Mutating a nanobody against nucleoside 2-deoxyribosyltransferase

The target is nucleoside 2-deoxyribosyltransferase: MSLLRPKKIYLAGGIHGLSEVQASEWRSYAAMMLMRHGMEVIDPLRGRRAADGYYNGASYNPAEIVLRDKNDILTSDAVLAEYTDPHRNYAGTSMEILFAYEHMKPVVVWSQYADSYWIRYHATIILPTLDDCIKFLANFW

The starting nanobody, numbered sequentially along its chain: QVQLQESGGGLVQAGGSLRLSCAASGSTFSNQLVTWYRQAPGKQREWVATMNPSGRTAYASSVEGRFTLSRDNAKNTVYLQMNSLKPEDTAVYYCNLYIGRLQYWGQGTQVTVSS

Backbone model:
Amino acid sequence: MSLLRPKKIYLAGGIHGLSEVQASEWRSYAAMMLMRHGMEVIDPLRGRRAADGYYNGASYNPAEIVLRDKNDILTSDAVLAEYTDPHRNYAGTSMEILFAYEHMKPVVVWSQYADSYWIRYHATIILPTLDDCIKFLANFW
Amino acid sequence: QVQLQESGGGLVQAGGSLRLSCAASGSTFSNQLVTWYRQAPGKQREWVATMNPSGRTAYASSVEGRFTLSRDNAKNTVYLQMNSLKPEDTAVYYCNLYIGRLQYWGQGTQVTVSS
């Protein structure tokens, strides 16, 4: 009998310039809910510390962050991408969506506002609430 | 060539019901991810319901408890039973079949719910 392993979901989304609450609270909730469905998460915030309550990428070597994040995506089974704030810069998240697509990873985008042709093309689905994203992922396989 | 054909749309009063059908040719619905979407004029296409390869279903919060997705493998058709319809359900409904990396879309069927 083959052993089935839990599916791993990479939690992409805004980080730079966000408060610890803005970046981590939804990821903690998503991790809890996905794990209740028998999945695992890969959280890019693991091992990172907020300075004065905010994440600041200026103190990190970009290669170290980007290479780890790319490897995390490569080892995942799908990406959940937070894209909820129409005024936030999602350059990194957008590049991760493209990278996941190019490596045959399903991408679920959490957004009410993502209308970009590029995001619509590369996303498996765009859903307005985090709970709908979790329900879709839990039922994908 | 995979092709999908939706049918069953129409005009219905609020509180009414409709059953949409999506028939496939060139592939089967069994063991495939099948999704219904809808799109109202001027809005983004939104998820309605998905049946996974094993036949399990999941629903958007806005339709859960009112809509039921089912499959008839002998007819190679999936159905979306829509009960307790509201004016907010007015949209073009699209069937989607996900195979590998590819998505296949039907032409859509119009549902209009009057008050």

All structures and effects on binding here come from a prediction model, so they are presumably sensible guesses but are not measurements.

What happens with N52H and Q103S together? The binder's Asn52, in CDR2, hydrogen-bonds to and rests against target Asn139, while Gln103, in CDR3, bonds to the backbone of target Thr124.

The predicted effect is negative. The variant has no reliable pose, so new contacts cannot be read. Disrupted hydrogen bonds are a plausible cause, but neither mutation can be singled out.

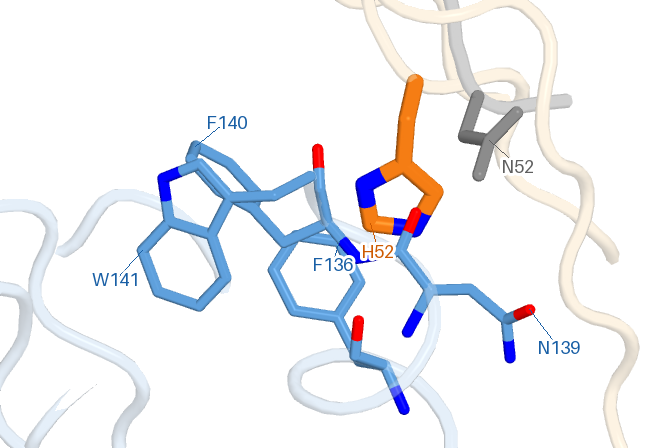
N52H near target Asn139 and Phe140, with the old side chain gray, the new one orange and target residues blue. Here and below, any dashes link polar atoms that lie close in one sampled model; some don't hold up in repeat predictions, and the text doesn't count them.

How does P53L fare, given that the binder's Pro53, in CDR2, only grazes target Phe140 and Trp141?

It gives a poorer predicted binder than the start, with an uncertain placement on the target. Proline's rigid ring may help shape this loop.

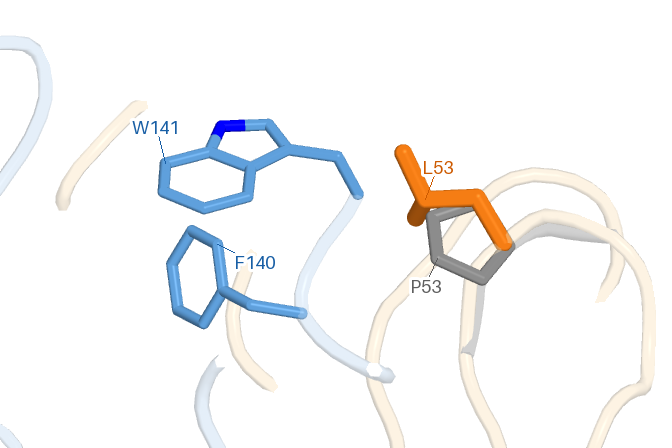
P53L, overlaid on the earlier pose, beside target Phe140 and Trp141.

In CDR3, the binder's Arg101 lies against target Met104. What does R101Y do?

Its predicted effect is negative, and no trustworthy pose emerges. A stiff aromatic ring may fit here less easily than a flexible chain.

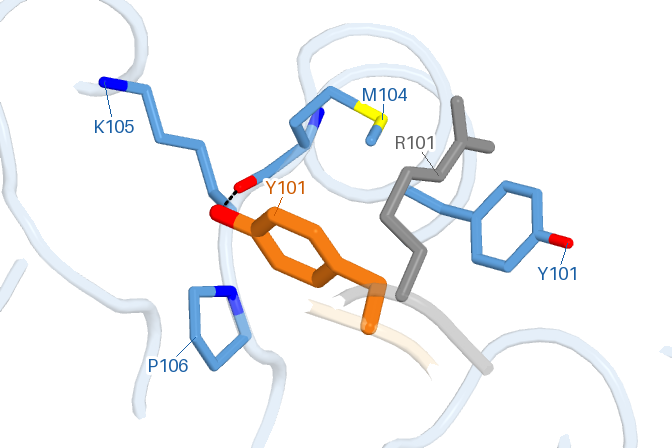
R101Y near target Tyr101 and Met104.

What if N52R alone replaces the binder asparagine that bonds to target Asn139?

The variant is a poorer predicted binder, so the starting design stays. The complex cannot be modelled with confidence, perhaps because arginine is too long for a site of close hydrogen bonds.

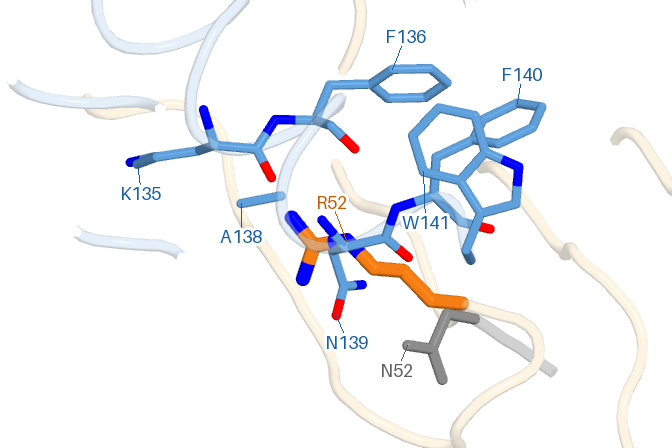
N52R, overlaid on the earlier pose, near target Asn139, Phe140 and Trp141.

What comes of pairing Q32N with R101Q? The binder's Gln32, in CDR1, has no lasting target contact, while its Arg101 touches target Met104.

The predicted effect is positive, and both mutations are kept. Asn32 makes no steady contact either, but Gln101 packs against target Tyr101 and Met104 and hydrogen-bonds to that tyrosine's backbone. These contacts may help, although the gain cannot be assigned to either mutation.

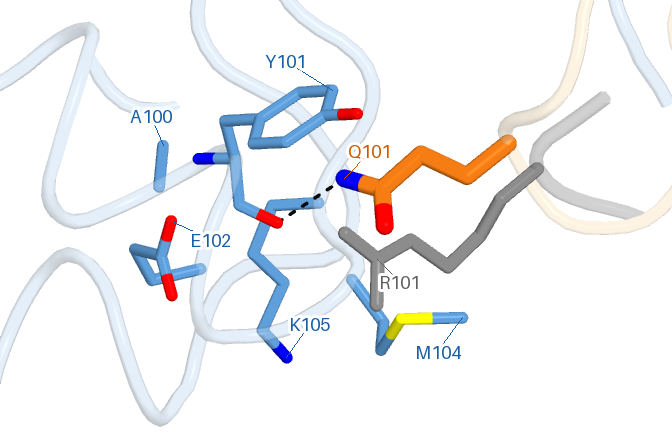
R101Q beside target Tyr101 and Met104.

The binder's Asn52 now packs against and hydrogen-bonds to target Asn139 and Trp141, while Ile99, in CDR3, has no steady partner. How do N52S and I99V change things?

This is a far better predicted binder and becomes the best design so far. Ser52 bonds to the backbones of target Asn139 and Phe140 and rests on Phe140, while Val99 stays out of steady contact. The binder's Pro53 gains packing on Phe140, and its Ser54 and Arg56 bond to the target backbone at Trp141 and Ala138, though Leu33, Tyr37 and Trp47 each lose a packing contact. A smaller residue at 52 may let CDR2 settle closer, but I99V could contribute too.

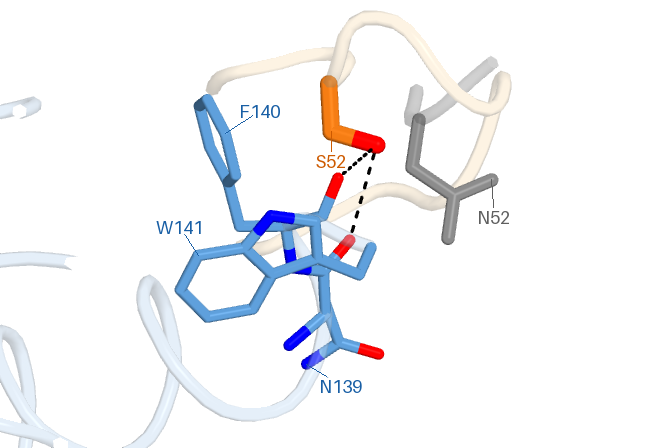
N52S beside target Asn139, Phe140 and Trp141.

What does A58R do, where the binder's Ala58, in CDR2, touches target Lys135?

The predicted effect is negative. Arg58 still packs against Lys135 but brings two positive charges together, and binder residues 52, 54 and 56 each lose a bond to the target backbone. Repulsion is a likely cause.

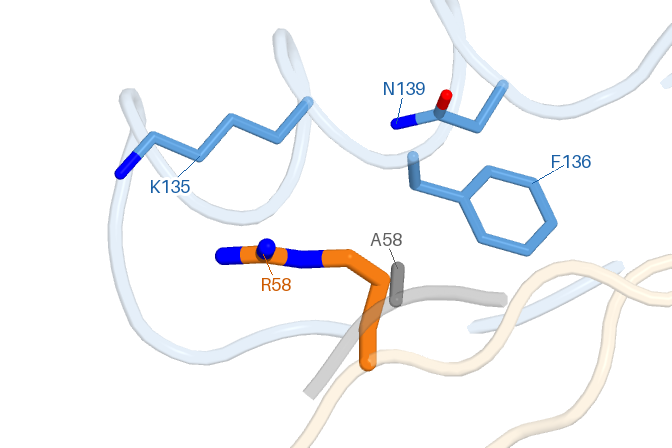
A58R near target Lys135, Phe136 and Asn139.

The binder's Gln103 now hydrogen-bonds to the backbone of target Ala123. What follows from Q103H?

A better predicted binder results, and the mutation is carried forward. His103 bonds to the same backbone, so the contacts do not explain the gain.

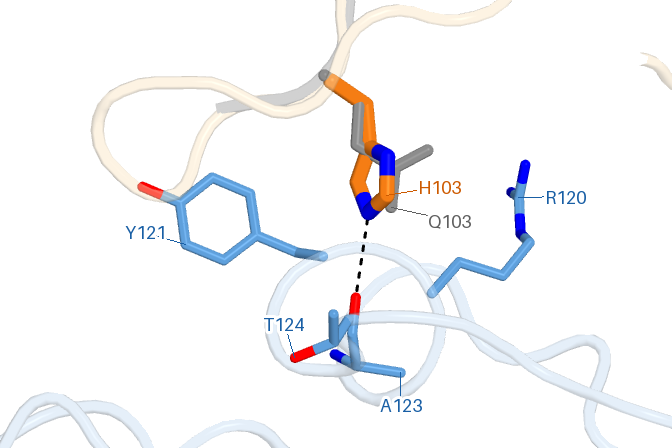
Q103H near target Ala123 and Thr124.

How does A58I fare at the binder alanine that touches target Lys135?

The predicted effect is positive, making this the best design so far. Ile58 packs against target Lys135, Phe136 and Asn139, and the binder's Leu33, Trp47 and Thr50 gain packing on target Thr124, Pro128 and Ile125, respectively. Broader, uncharged packing seems to outweigh the loss of hydrogen bonds from the binder's Ser52 and Ser54 and of its Glu64 salt bridge to Lys135.

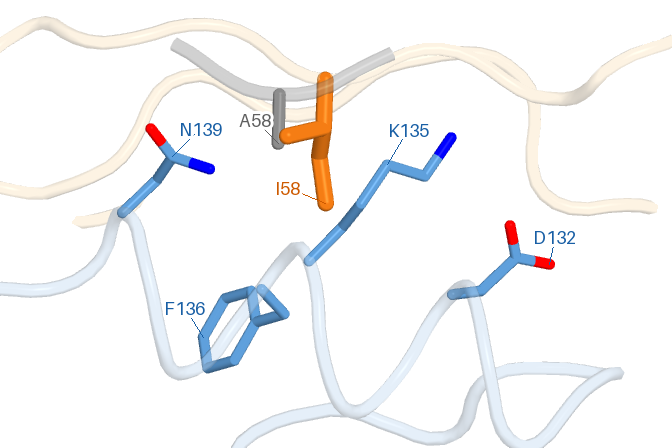
A58I near target Lys135, Phe136 and Asn139.

In CDR2, the binder's Ser54 now bonds to the backbone of target Asn139. What is the effect of S54V?

Predicted binding is about the same, and serine stays. Val54 has no hydroxyl and instead leans on target Trp141. That packing may offset the losses, which include the binder's Leu33 contact with Thr124 and its Arg56 bond to Asn139.

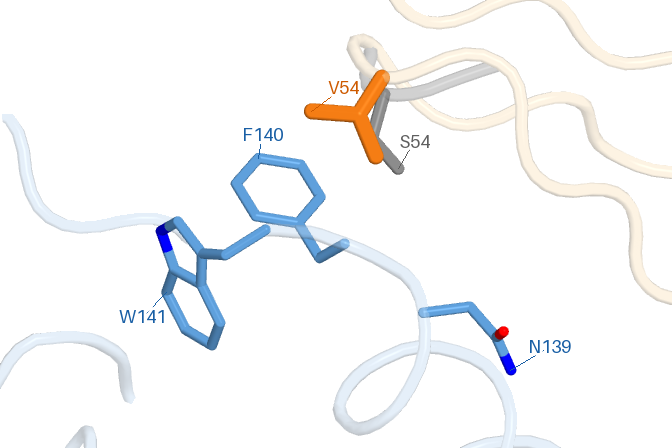
S54V beside target Asn139 and Trp141.

What about S54T, which adds a methyl group to the serine that bonds to target Asn139?

The predicted effect is neutral, and the mutation is not kept. Thr54 also trades the bond for packing on target Trp141, apparently an even exchange, and the binder's Leu33 again leaves Thr124.

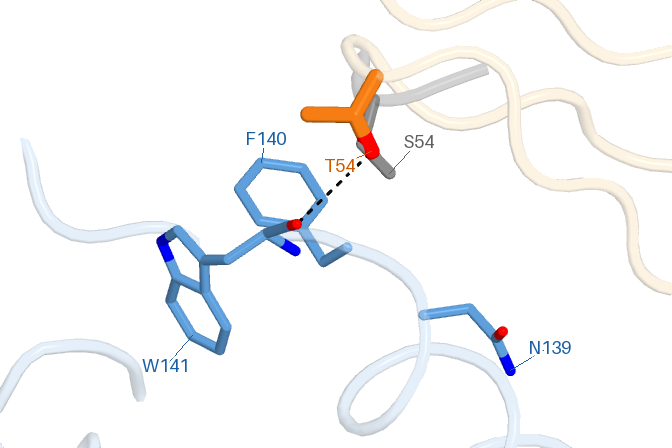
S54T beside target Asn139 and Trp141.

And S54F, which puts a large ring in place of that same hydrogen-bonding serine?

Predicted binding again hardly moves, so Ser54 remains. Phe54 rests on target Trp141, with the same loss at the binder's Leu33. Tolerance of such different sizes suggests a roomy edge of the interface.

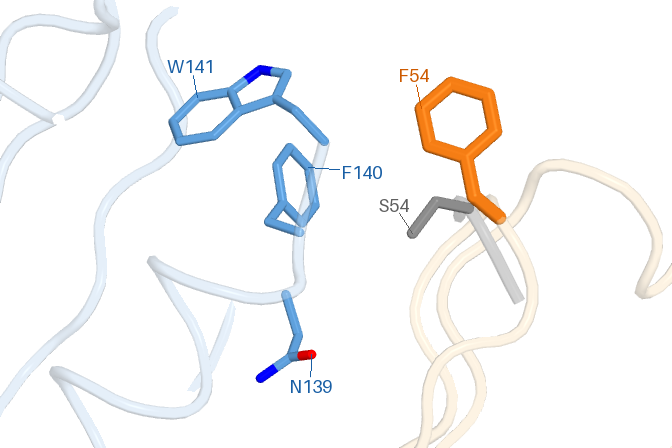
S54F beside target Asn139 and Trp141.

The binder's Pro53 sits against target Phe140, and its Ile58 against Lys135, Phe136 and Asn139. What do P53I and I58W do together?

The predicted effect is strongly negative. Ile53 still meets Phe140, but Trp58 loses Asn139 and the pose shifts, with the binder's Leu33, Thr50 and Arg56 each giving up a contact. Tryptophan may be too bulky, the loop may need its proline, or both.

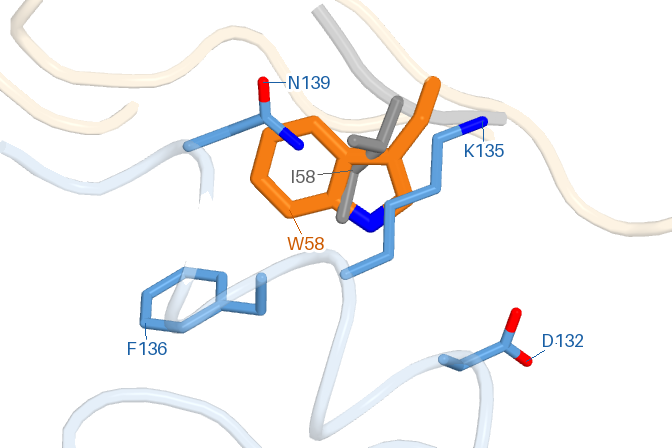
I58W near target Lys135, Phe136 and Asn139.

What happens with L33R and T50G? The binder's Leu33, in CDR1, packs against target Thr124 and Phe136, and its Thr50, in CDR2, against Ile125 and Phe136.

The variant is a far poorer predicted binder, with no dependable pose. Placing a charge on this largely hydrophobic patch or removing a side chain that covers it could each be responsible.

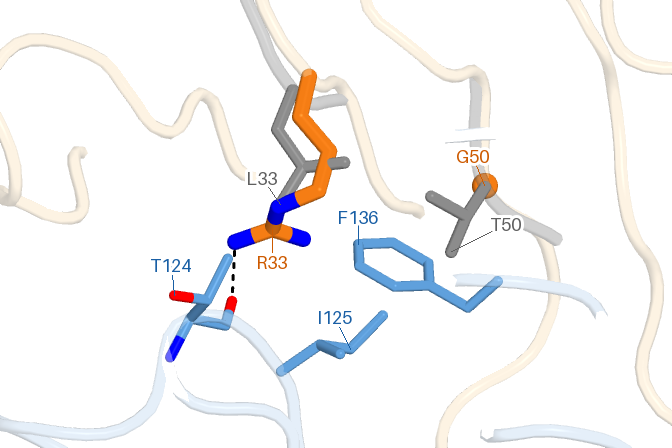
L33R and T50G near target Thr124, Ile125 and Phe136.

The binder's Thr35, in CDR1, just brushes target Ile125, while its Gln101 bonds to target Tyr101 and packs against it and Met104. How do T35L and Q101M fare?

Together their predicted effect is negative. Leu35 packs against Ile125, while Met101 keeps the packing and its own backbone bond but lacks the side-chain bond to target Tyr101. The binder's Leu33, Trp47 and Thr50 lose packing, though its Glu64 and His103 gain polar contacts. Either the missing bond or crowding by leucine might explain the result.

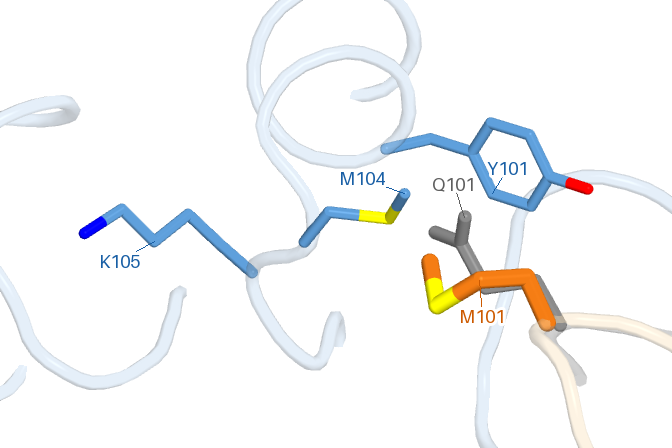
Q101M beside target Tyr101 and Met104.

What does R56G do, given that the binder's Arg56, in CDR2, rests on target Asn139 and bonds to the backbones of Asn139 and Trp141?

Predicted binding is essentially unchanged, and arginine is retained. Gly56 scarcely reaches Asn139, and the binder's Tyr59 loses its backbone bond to target Lys135. The contacts do not explain why these losses cost so little.

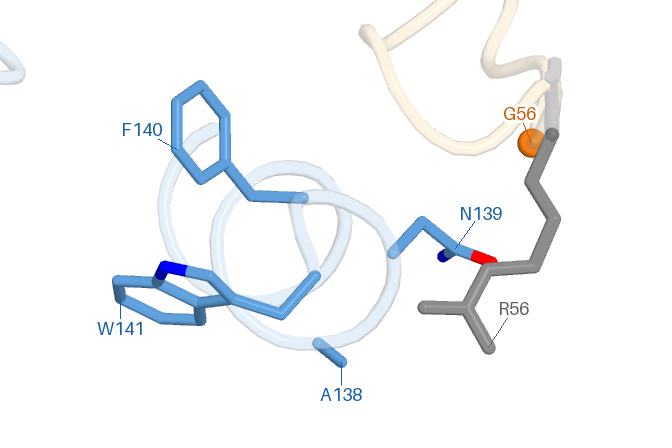
R56G near target Asn139 and Trp141.

What if Q101R restores the original arginine where the binder's glutamine engages target Tyr101 and Met104?

The predicted effect is neutral, so glutamine stays. Arg101 makes the same bonds and packing, suggesting that either flexible polar side chain serves in this setting. This also cautions against crediting the earlier paired gain to R101Q alone.

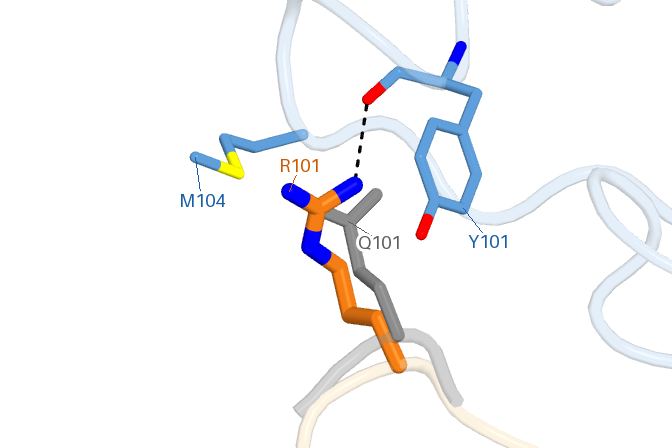
Q101R beside target Tyr101 and Met104.

The binder's Leu33 touches target Thr124 and Phe136, and its Ile58 touches Lys135, Phe136 and Asn139. What comes of L33P with I58F?

The pair makes a much poorer predicted binder. Pro33 only skims target Phe140, Phe58 loses Lys135, and the binder's Arg56 loses its bonds to the target backbone. Lost leucine packing and an oversized ring at 58 are both plausible causes.

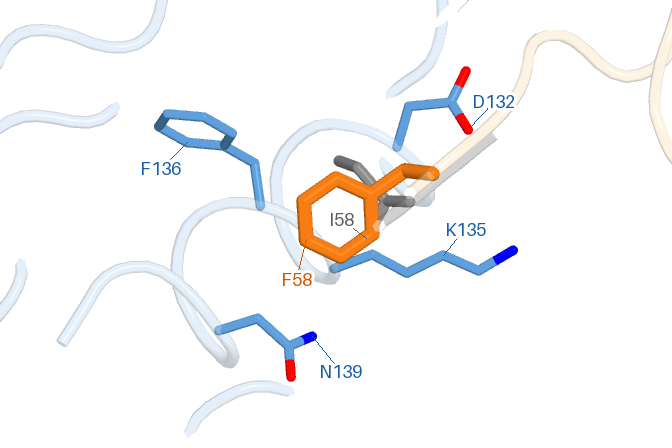
I58F near target Lys135, Phe136 and Asn139.

The best design overall carries Q32N, N52S, A58I, I99V, R101Q and Q103H. It is a far better predicted binder than the start, with a confidently modelled interface.

Its sequence is: QVQLQESGGGLVQAGGSLRLSCAASGSTFSNNLVTWYRQAPGKQREWVATMSPSGRTIYASSVEGRFTLSRDNAKNTVYLQMNSLKPEDTAVYYCNLYVGQLHYWGQGTQVTVSS

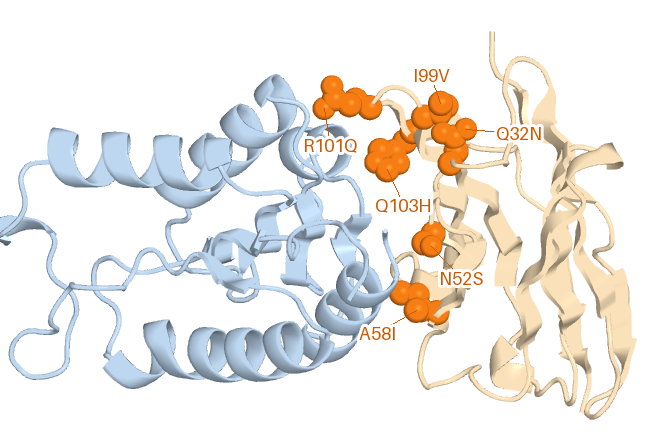
The final complex, with the target pale blue, the binder pale orange and side chains that differ from the start as orange spheres.

Against this target, the predictions favor uncharged packing from binder Leu33, Trp47 and Thr50 over target Thr124, Ile125, Leu127 and Phe136, with a medium-sized hydrophobic residue, isoleucine, at binder position 58. Facing target Asn139 and Phe140, they favor proline at 53 and probably a small polar residue at 52. In CDR3, they favor histidine at 103 and accept glutamine or arginine at 101, each bonding to the target backbone. Binder positions 54 and 56 tolerate the replacements tried.

The predictions disfavor arginine at 52 or at 58, beside target Lys135, as well as leucine at 53 and tyrosine at 101. Aromatic rings at 58, arginine or proline at 33, and glycine at 50 accompany the largest predicted losses, though each appears only alongside another mutation.